The target was a water-soluble analogue of the bacterial potassium channel KcsA.

Target sequence: SADHEREAQKAEEELQKVLEEASKKAVEAERGAPGAALISYPDAIWWSVETATTVGYGDRYPVTEEGRKVAEQVMKAGIEVFALVTAALATDFVRREEERRGH

Starting binder sequence: SEEEKARLAAEARFRRGQLYLEYKEKAEKAKTDEEKIKIAEELIEALNEENKELHKALGLPPYNRIDYDPAHAIADFLFDDDELIDEALEKIFN

Computed backbone of the complex, before any changes:
Amino acid sequence: SADHEREAQKAEEELQKVLEEASKKAVEAERGAPGAALISYPDAIWWSVETATTVGYGDRYPVTEEGRKVAEQVMKAGIEVFALVTAALATDFVRREEERRGH
Amino acid sequence: SEEEKARLAAEARFRRGQLYLEYKEKAEKAKTDEEKIKIAEELIEALNEENKELHKALGLPPYNRIDYDPAHAIADFLFDDDELIDEALEKIFN
């Protein structure tokens, strides 16, 4: 519904803000830690996107307790937002798949 | 082909969301710890397969498996029970 789509869009915007803040917190938490890979904002931004999608860390992940707490919050927020967005788009996505196959 | 990659990524995110919703409902209906653990195992395995297919489709390095921390967040989404989460993850990673 239109209300559901507006709520999904707002949730995606809030997720973006969470990712930006998490990137800052992760860099601060990981600065100076032995073996840390999250030491710059560009790397942290990429990491936060990968983390929110729950694809996994790849070769970048936090090594401190504080960094891991930030990561967990990002993952939980991403799971909830992606579930909400999927519910909002379910009818439209199914219709697109049928049109693509119908060609 | 950047347009095709964007479409594939969006379709993958949609399928992930479907899995999250489906398995959350299963977890809410489950009556035993054994059922809940199996639900978490099945969801994580399904997400592993989605990730492998996405990496293949996008030409990325072969995906191995979801690491412990993301798996923990997924299990925590399903049920908010630290002991049960730990038990499920022990079975998945050991």

All structures and binding effects described here were computed rather than measured.

The first variant put valine in place of the binder's Arg13 and methionine in place of Pro70, and its predicted hold on the target was looser. In the starting design, Arg13 in helix 1 had rested against the target's Phe82, and Pro70 in helix 3 against the target's Met75. The variant had no reliable placement, so neither mutation could be singled out.

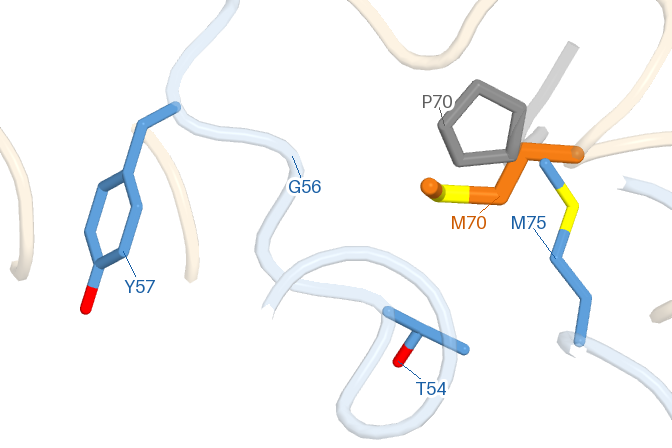
Methionine (orange) in place of the binder's Pro70 (gray), with the target's Thr54, Gly56, Tyr57 and Met75 in blue. Throughout, dashed lines are the polar contacts of just the one model drawn; some don't hold up in repeat predictions, and the text doesn't count them.

With valine in place of the binder's Tyr63 and serine in place of Pro70, binding was expected to fall. The loop residue Tyr63 had hydrogen-bonded to the backbone of the target's Val55, which a valine side chain cannot do, and serine lacks proline's rigid ring. Either loss may have mattered, but no dependable complex emerged.

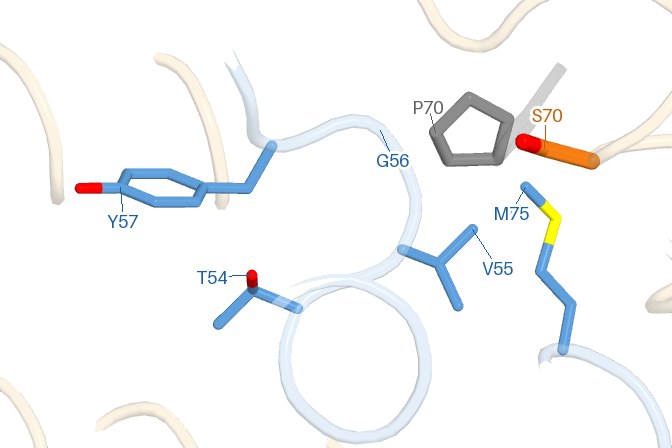
Serine in place of the binder's Pro70, with target residues Val55, Gly56 and Met75.

For the binder carrying tyrosine in place of Ala9 and glutamine in place of Ile66, predicted association was favored over the starting design. Ala9, in helix 1, had made no lasting contact, whereas tyrosine reached the target's Tyr57, packing against it and forming a hydrogen bond. In the loop, Gln66 gave up isoleucine's faint contact with the target's Thr54. The binder's Arg16 and Asn51 gained hydrogen bonds to the backbone of target Thr53 and Thr54, respectively, although helix 3 lost contacts. Tyrosine's reach was the likelier source of the gain, and both mutations entered the baseline, the best design so far.

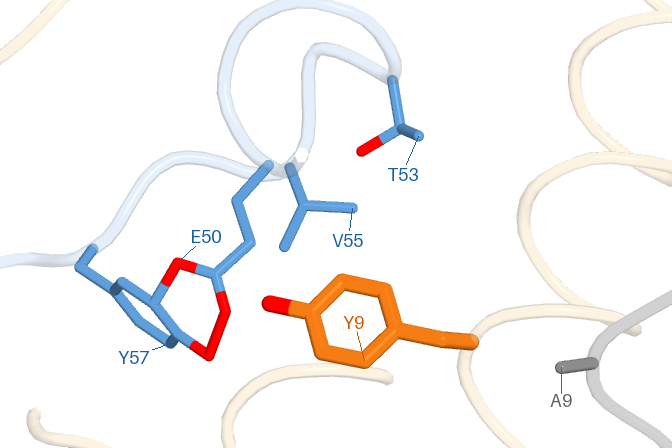
Tyrosine in place of the binder's Ala9, with target residues Glu50, Thr53, Val55 and Tyr57.

Valine in place of the binder's Arg13, together with aspartate in place of Leu54, tightened the predicted hold. Valine kept arginine's packing against the target's Thr53 and Phe82, suggesting that this spot needed no positive charge. In helix 2, Asp54 gave up leucine's contact with the target's Val55, which the binder's Arg16 now touched, and the binder's Tyr9 moved its hydrogen bond from target Tyr57 to Thr53. Both mutations were kept, their separate contributions unknown.

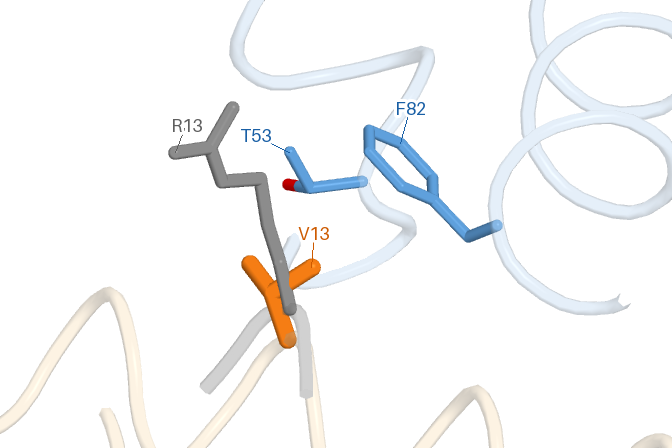
Valine in place of the binder's Arg13, with target residues Thr53 and Phe82.

With asparagine in place of the binder's Asp67, binding was expected to rise. Both versions of this loop residue lay against the target's Tyr61, and the binder's Asp76 lost its salt bridge to target Lys76, so the contacts did not explain the gain. A neutral amide may simply have been easier to shield from water than a carboxylate. Asn67 joined the baseline.

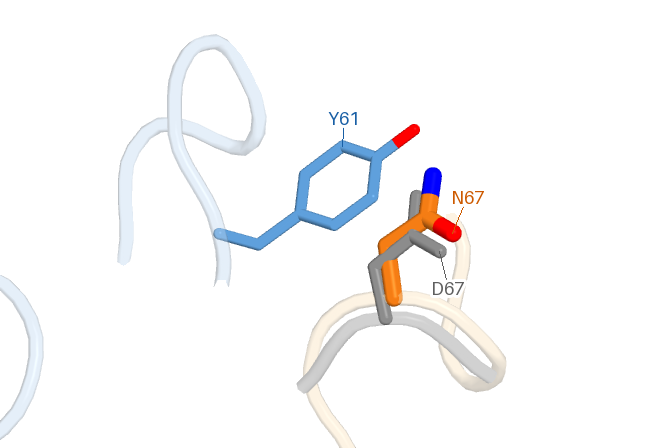
Asparagine in place of the binder's Asp67, with the target's Tyr61.

For the binder carrying aspartate in place of Arg16 and glycine in place of Arg65, predicted association was strongly disfavored relative to the baseline. Arg16, in helix 1, had packed against the target's Val55, while the shorter aspartate only grazed target Thr53 and Thr54. Loop position 65 made no stable contact in either form, which pointed to Arg16 as the probable costlier loss.

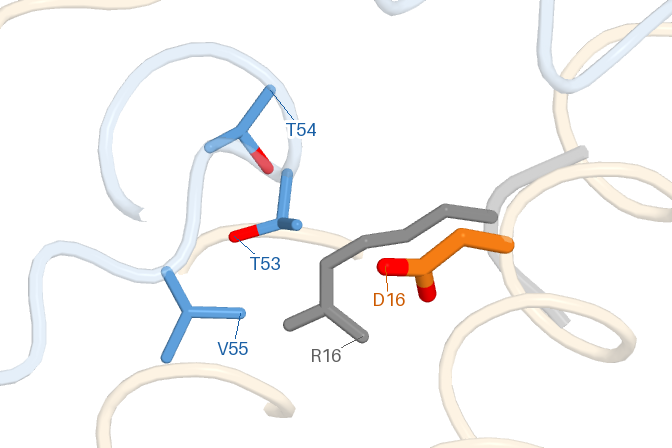
Aspartate in place of the binder's Arg16, with target residues Thr53, Thr54 and Val55.

Valine in place of the binder's Leu60 and methionine in place of Pro61 loosened the predicted hold. Valine preserved leucine's packing on the target's Tyr57, and methionine traded proline's light touch there for contact with target Asp59. The contacts offered no clear cause, though removing a proline may have made this binder loop more flexible.

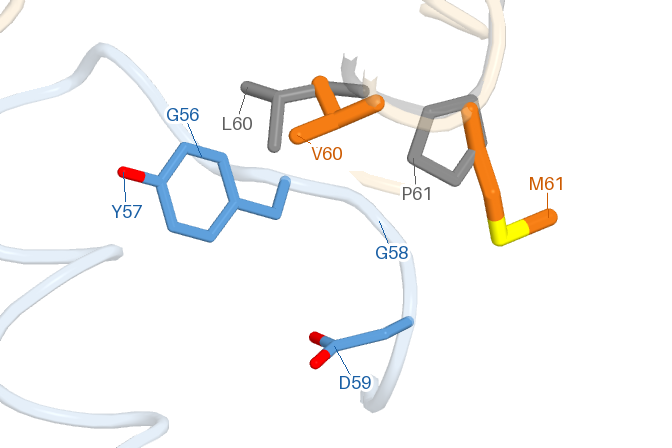
Valine and methionine in place of the binder's Leu60 and Pro61, with target residues Tyr57 and Asp59.

With arginine in place of the binder's Tyr9 and aspartate in place of Asn67, binding was expected to fall. Tyr9 had hydrogen-bonded to the target's Thr53 and packed against Thr53 and Val55, but arginine found no lasting partner. Asp67 still touched the target's Tyr61, yet it reversed a favorable mutation, so both substitutions plausibly contributed.

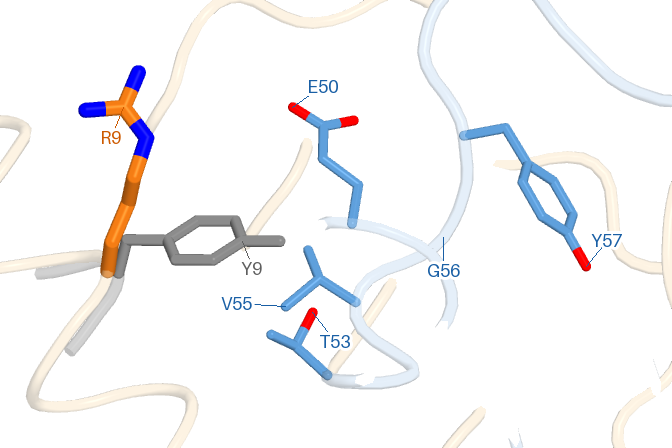
Arginine in place of the binder's Tyr9, with target residues Glu50, Thr53 and Val55.

For the binder carrying leucine in place of Asn51 and glutamine in place of Pro70, predicted association fell far below the baseline. Leucine, in helix 2, still touched the target's Val55 but could not reproduce asparagine's hydrogen bond to the backbone of target Thr54. Gln70 packed more fully on target Met75 than proline had. Elsewhere, the binder's His55 lost a hydrogen bond to the target backbone, and its Phe14 left target Thr86 and Leu89. These losses apparently outweighed the new contacts.

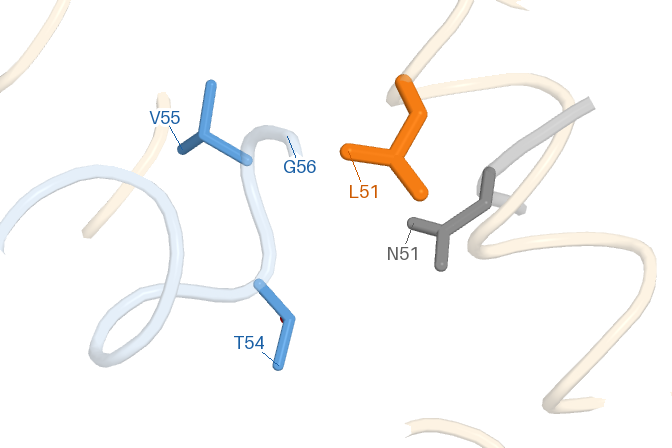
Leucine in place of the binder's Asn51, with target residues Thr54, Val55 and Gly56.

Glutamate in place of the binder's Asp69 left the predicted hold neither tighter nor looser. Both acidic side chains only brushed the target's Met75 from helix 3, so the added length brought no new partner. The baseline was unchanged.

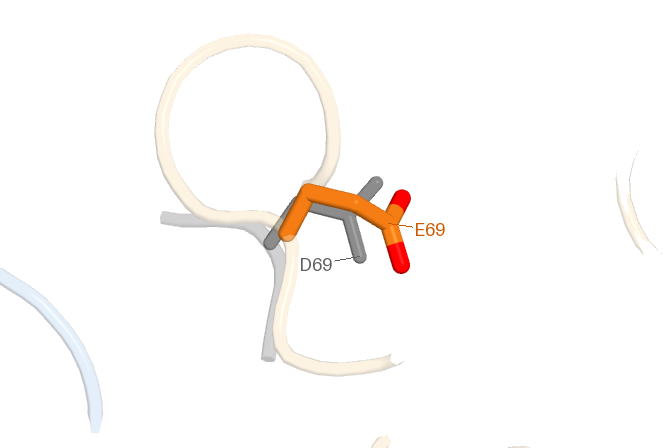
Glutamate in place of the binder's Asp69, with no target residue near enough to be drawn.

With glycine in place of the binder's Arg65, glutamate in place of Asp69 and serine in place of Asp76, binding was expected to rise. The binder shifted on the target, and Glu69 now formed a salt bridge with target Arg68, hydrogen-bonded to Tyr57 and packed against Arg68 and Glu72. The binder's Tyr9 moved onto target Trp46 and Glu50, hydrogen-bonding to the latter. Gly65 made no stable contact, and Ser76, in helix 3, loosened the contact with target Lys76. Since Glu69 alone had made little difference, one or both companions probably enabled the new arrangement. All three were carried forward.

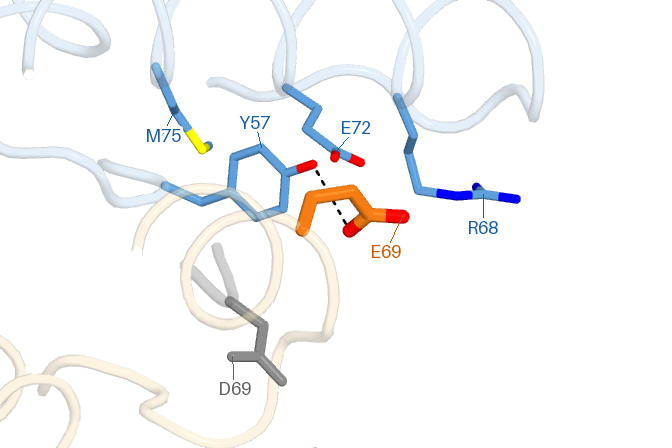
Glutamate in place of the binder's Asp69, with the old binder laid onto the new pose and target residues Tyr57, Arg68 and Glu72.

For the binder carrying glutamate in place of Arg16, valine in place of Gln18 and glycine in place of Ala73, predicted association was strongly disfavored, and no reliable placement was found. Arg16 had hydrogen-bonded to the backbone of target Thr54, Gln18 had skimmed target Thr86, and Ala73 had packed on target Met75. Glutamate cannot replace arginine as a hydrogen-bond donor, and glycine tends to destabilize helices, but the causes could not be separated.

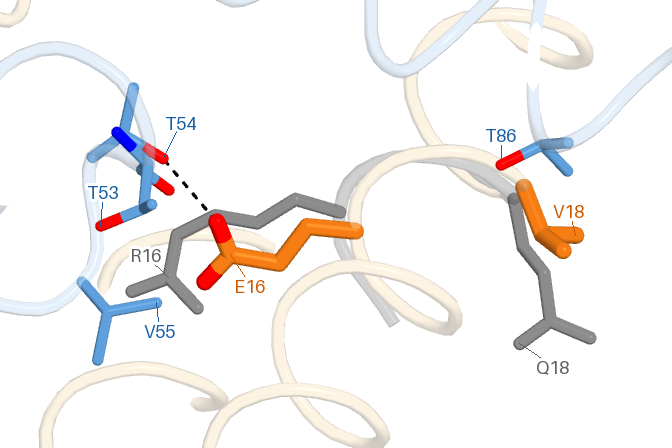
Glutamate and valine in place of the binder's Arg16 and Gln18, with target residues Thr53, Thr54 and Thr86.

Phenylalanine in place of the binder's Tyr9 made the predicted hold much looser. Removing the hydroxyl eliminated the hydrogen bond to the target's Glu50, and the ring moved from target Trp46, Glu50 and Thr54 to Val49, Thr53 and Val55. The binder's Arg16, His55 and Leu60 also lost packing contacts. The hydroxyl therefore seemed to fix the ring's position and help seat the wider interface.

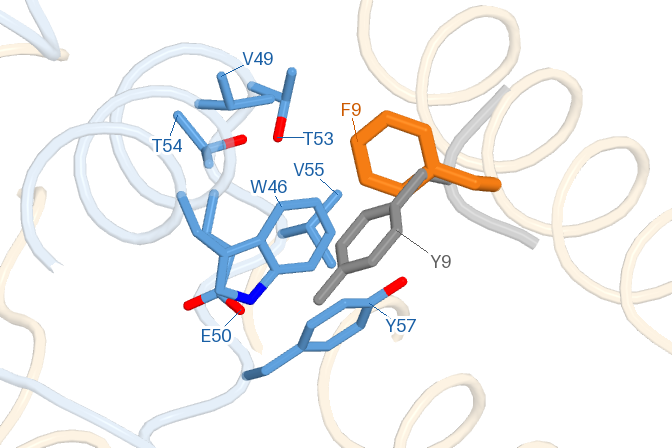
Phenylalanine in place of the binder's Tyr9, with target residues Trp46, Val49, Glu50 and Thr53.

With threonine in place of the binder's Glu69 and phenylalanine in place of Ile74, binding was expected to fall sharply. The complex could not be modelled with confidence. Threonine lacked the charge for Glu69's salt bridge to target Arg68, and a bulky ring may have fitted poorly where Ile74, in helix 3, had met target Val55.

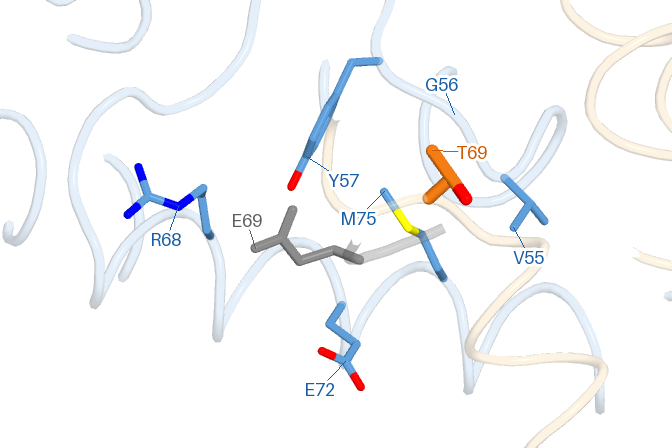
Threonine in place of the binder's Glu69, with the variant laid onto the earlier pose and target residues Tyr57, Arg68 and Glu72.

For the binder carrying valine in place of Leu21, predicted association was on par with the baseline. Leucine, in helix 1, had covered the target's Ala83, Thr86 and Ala87, and valine kept the last two, although the binder's Phe14 lost contact with target Thr86. A smaller nonpolar side chain apparently sufficed, but the baseline retained leucine.

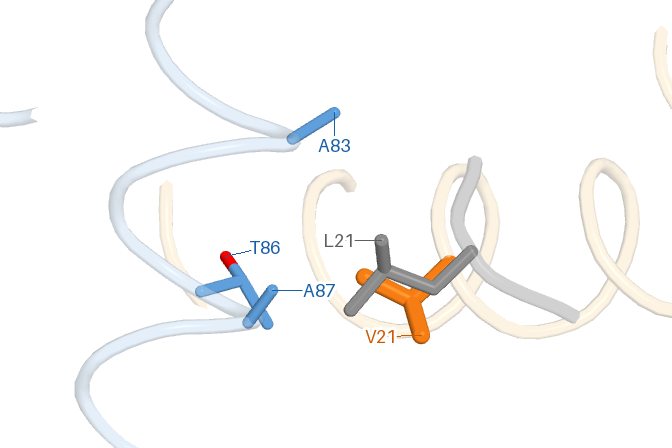
Valine in place of the binder's Leu21, with target residues Ala83, Thr86 and Ala87.

Serine in place of the binder's Leu21 and leucine in place of His55 greatly loosened the predicted hold. Small, polar serine made only glancing contact with target Ala83, leaving Thr86 and Ala87. Leu55, in helix 2, kept histidine's contact with target Gly58, while the binder's Phe14, Tyr63 and Asn67 each lost a contact. Reduced nonpolar cover at position 21 was a likely cause, though it was not tested alone.

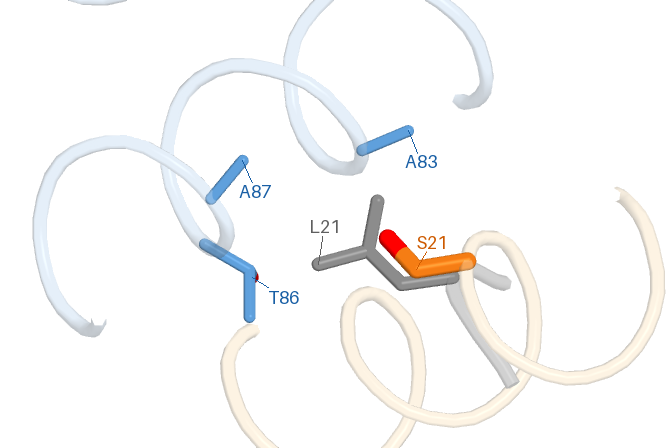
Serine in place of the binder's Leu21, with target residues Ala83, Thr86 and Ala87.

With histidine in place of the binder's Tyr63 and lysine in place of Glu69, binding was expected to drop steeply. No trustworthy complex was obtained. Tyr63 had rested on the target's Gly56, and Glu69 had paired with its Arg68. Lysine would bring a positive charge toward that arginine, making repulsion a plausible contributor.

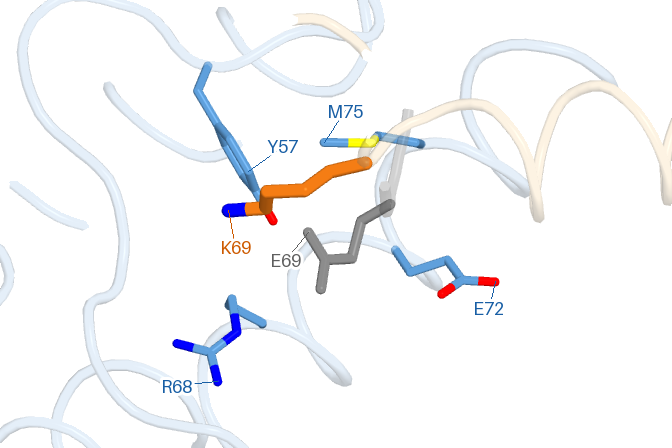
Lysine in place of the binder's Glu69, with the variant laid onto the earlier pose and target residues Tyr57, Arg68 and Glu72.

For the binder carrying tryptophan in place of Tyr20, predicted association was strongly disfavored. The larger ring, in helix 1, kept tyrosine's contacts with target Ile79 and Ala83 and added Phe82. However, the binder's Tyr9 lost contact with target Thr54, and its Leu60 with target Asp59. The extra bulk may have disturbed the fit elsewhere.

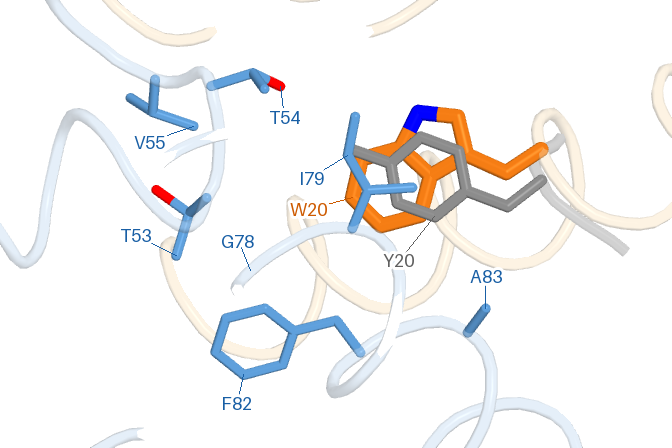
Tryptophan in place of the binder's Tyr20, with target residues Ile79, Phe82 and Ala83.

Serine in place of the binder's Arg16 loosened the predicted hold. Arginine had packed against target Thr54 and hydrogen-bonded to its backbone, whereas serine made no lasting contact. Together with the aspartate and glutamate variants, this suggested that the position favored a long hydrogen-bond donor.

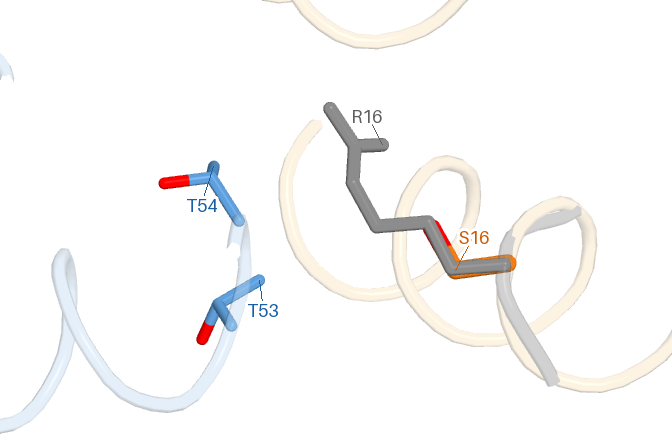
Serine in place of the binder's Arg16, with target residues Thr53 and Thr54.

The best design overall was the baseline established by Gly65, Glu69 and Ser76, which also carried Tyr9, Val13, Asp54, Gln66 and Asn67. Its interface was modelled with confidence, and its predicted binding was far better than that of the starting binder.

Final binder sequence: SEEEKARLYAEAVFRRGQLYLEYKEKAEKAKTDEEKIKIAEELIEALNEENKEDHKALGLPPYNGQNYEPAHAIASFLFDDDELIDEALEKIFN

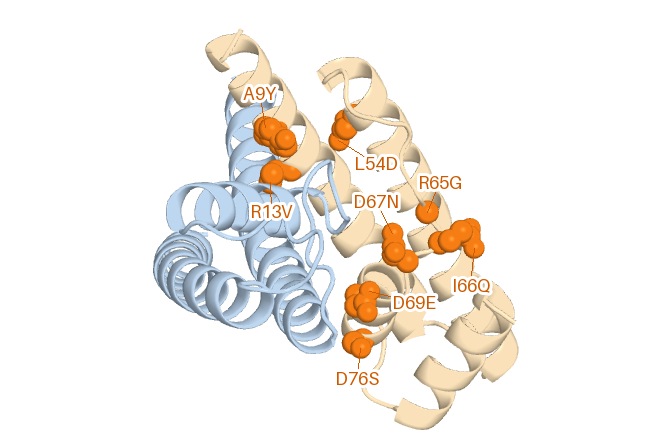
The final complex, with the target in pale blue, the binder in pale orange and the side chains that differ from the start as orange spheres.

The predictions favored a binder that combined nonpolar packing with a few well-placed polar groups. Binder residues Val13, Phe14, Tyr20, Leu21, Ala73 and Phe77 covered the largely hydrophobic target helix from Met75 to Leu89. The polar anchors were tyrosine at binder position 9 for target Glu50, arginine at 16 and asparagine at 51 for the backbone of target Thr54, and glutamate at 69 for target Arg68 and Tyr57. The binder's His72 also hydrogen-bonded to target Glu72. Along the target loop from Val55 to Asp59 lay the binder's His55, Leu60, Tyr63, Asn67, Pro70 and Ile74, with neutral asparagine preferred to aspartate at 67.

The clearest mutations to avoid, according to the predictions, were removing the hydroxyl of the binder's Tyr9, shortening Arg16 to serine and enlarging Tyr20 to tryptophan. Combined mutations argued less directly against an acid at 16, serine at 21, leucine at 51, threonine or lysine at 69, and the loss of Pro70.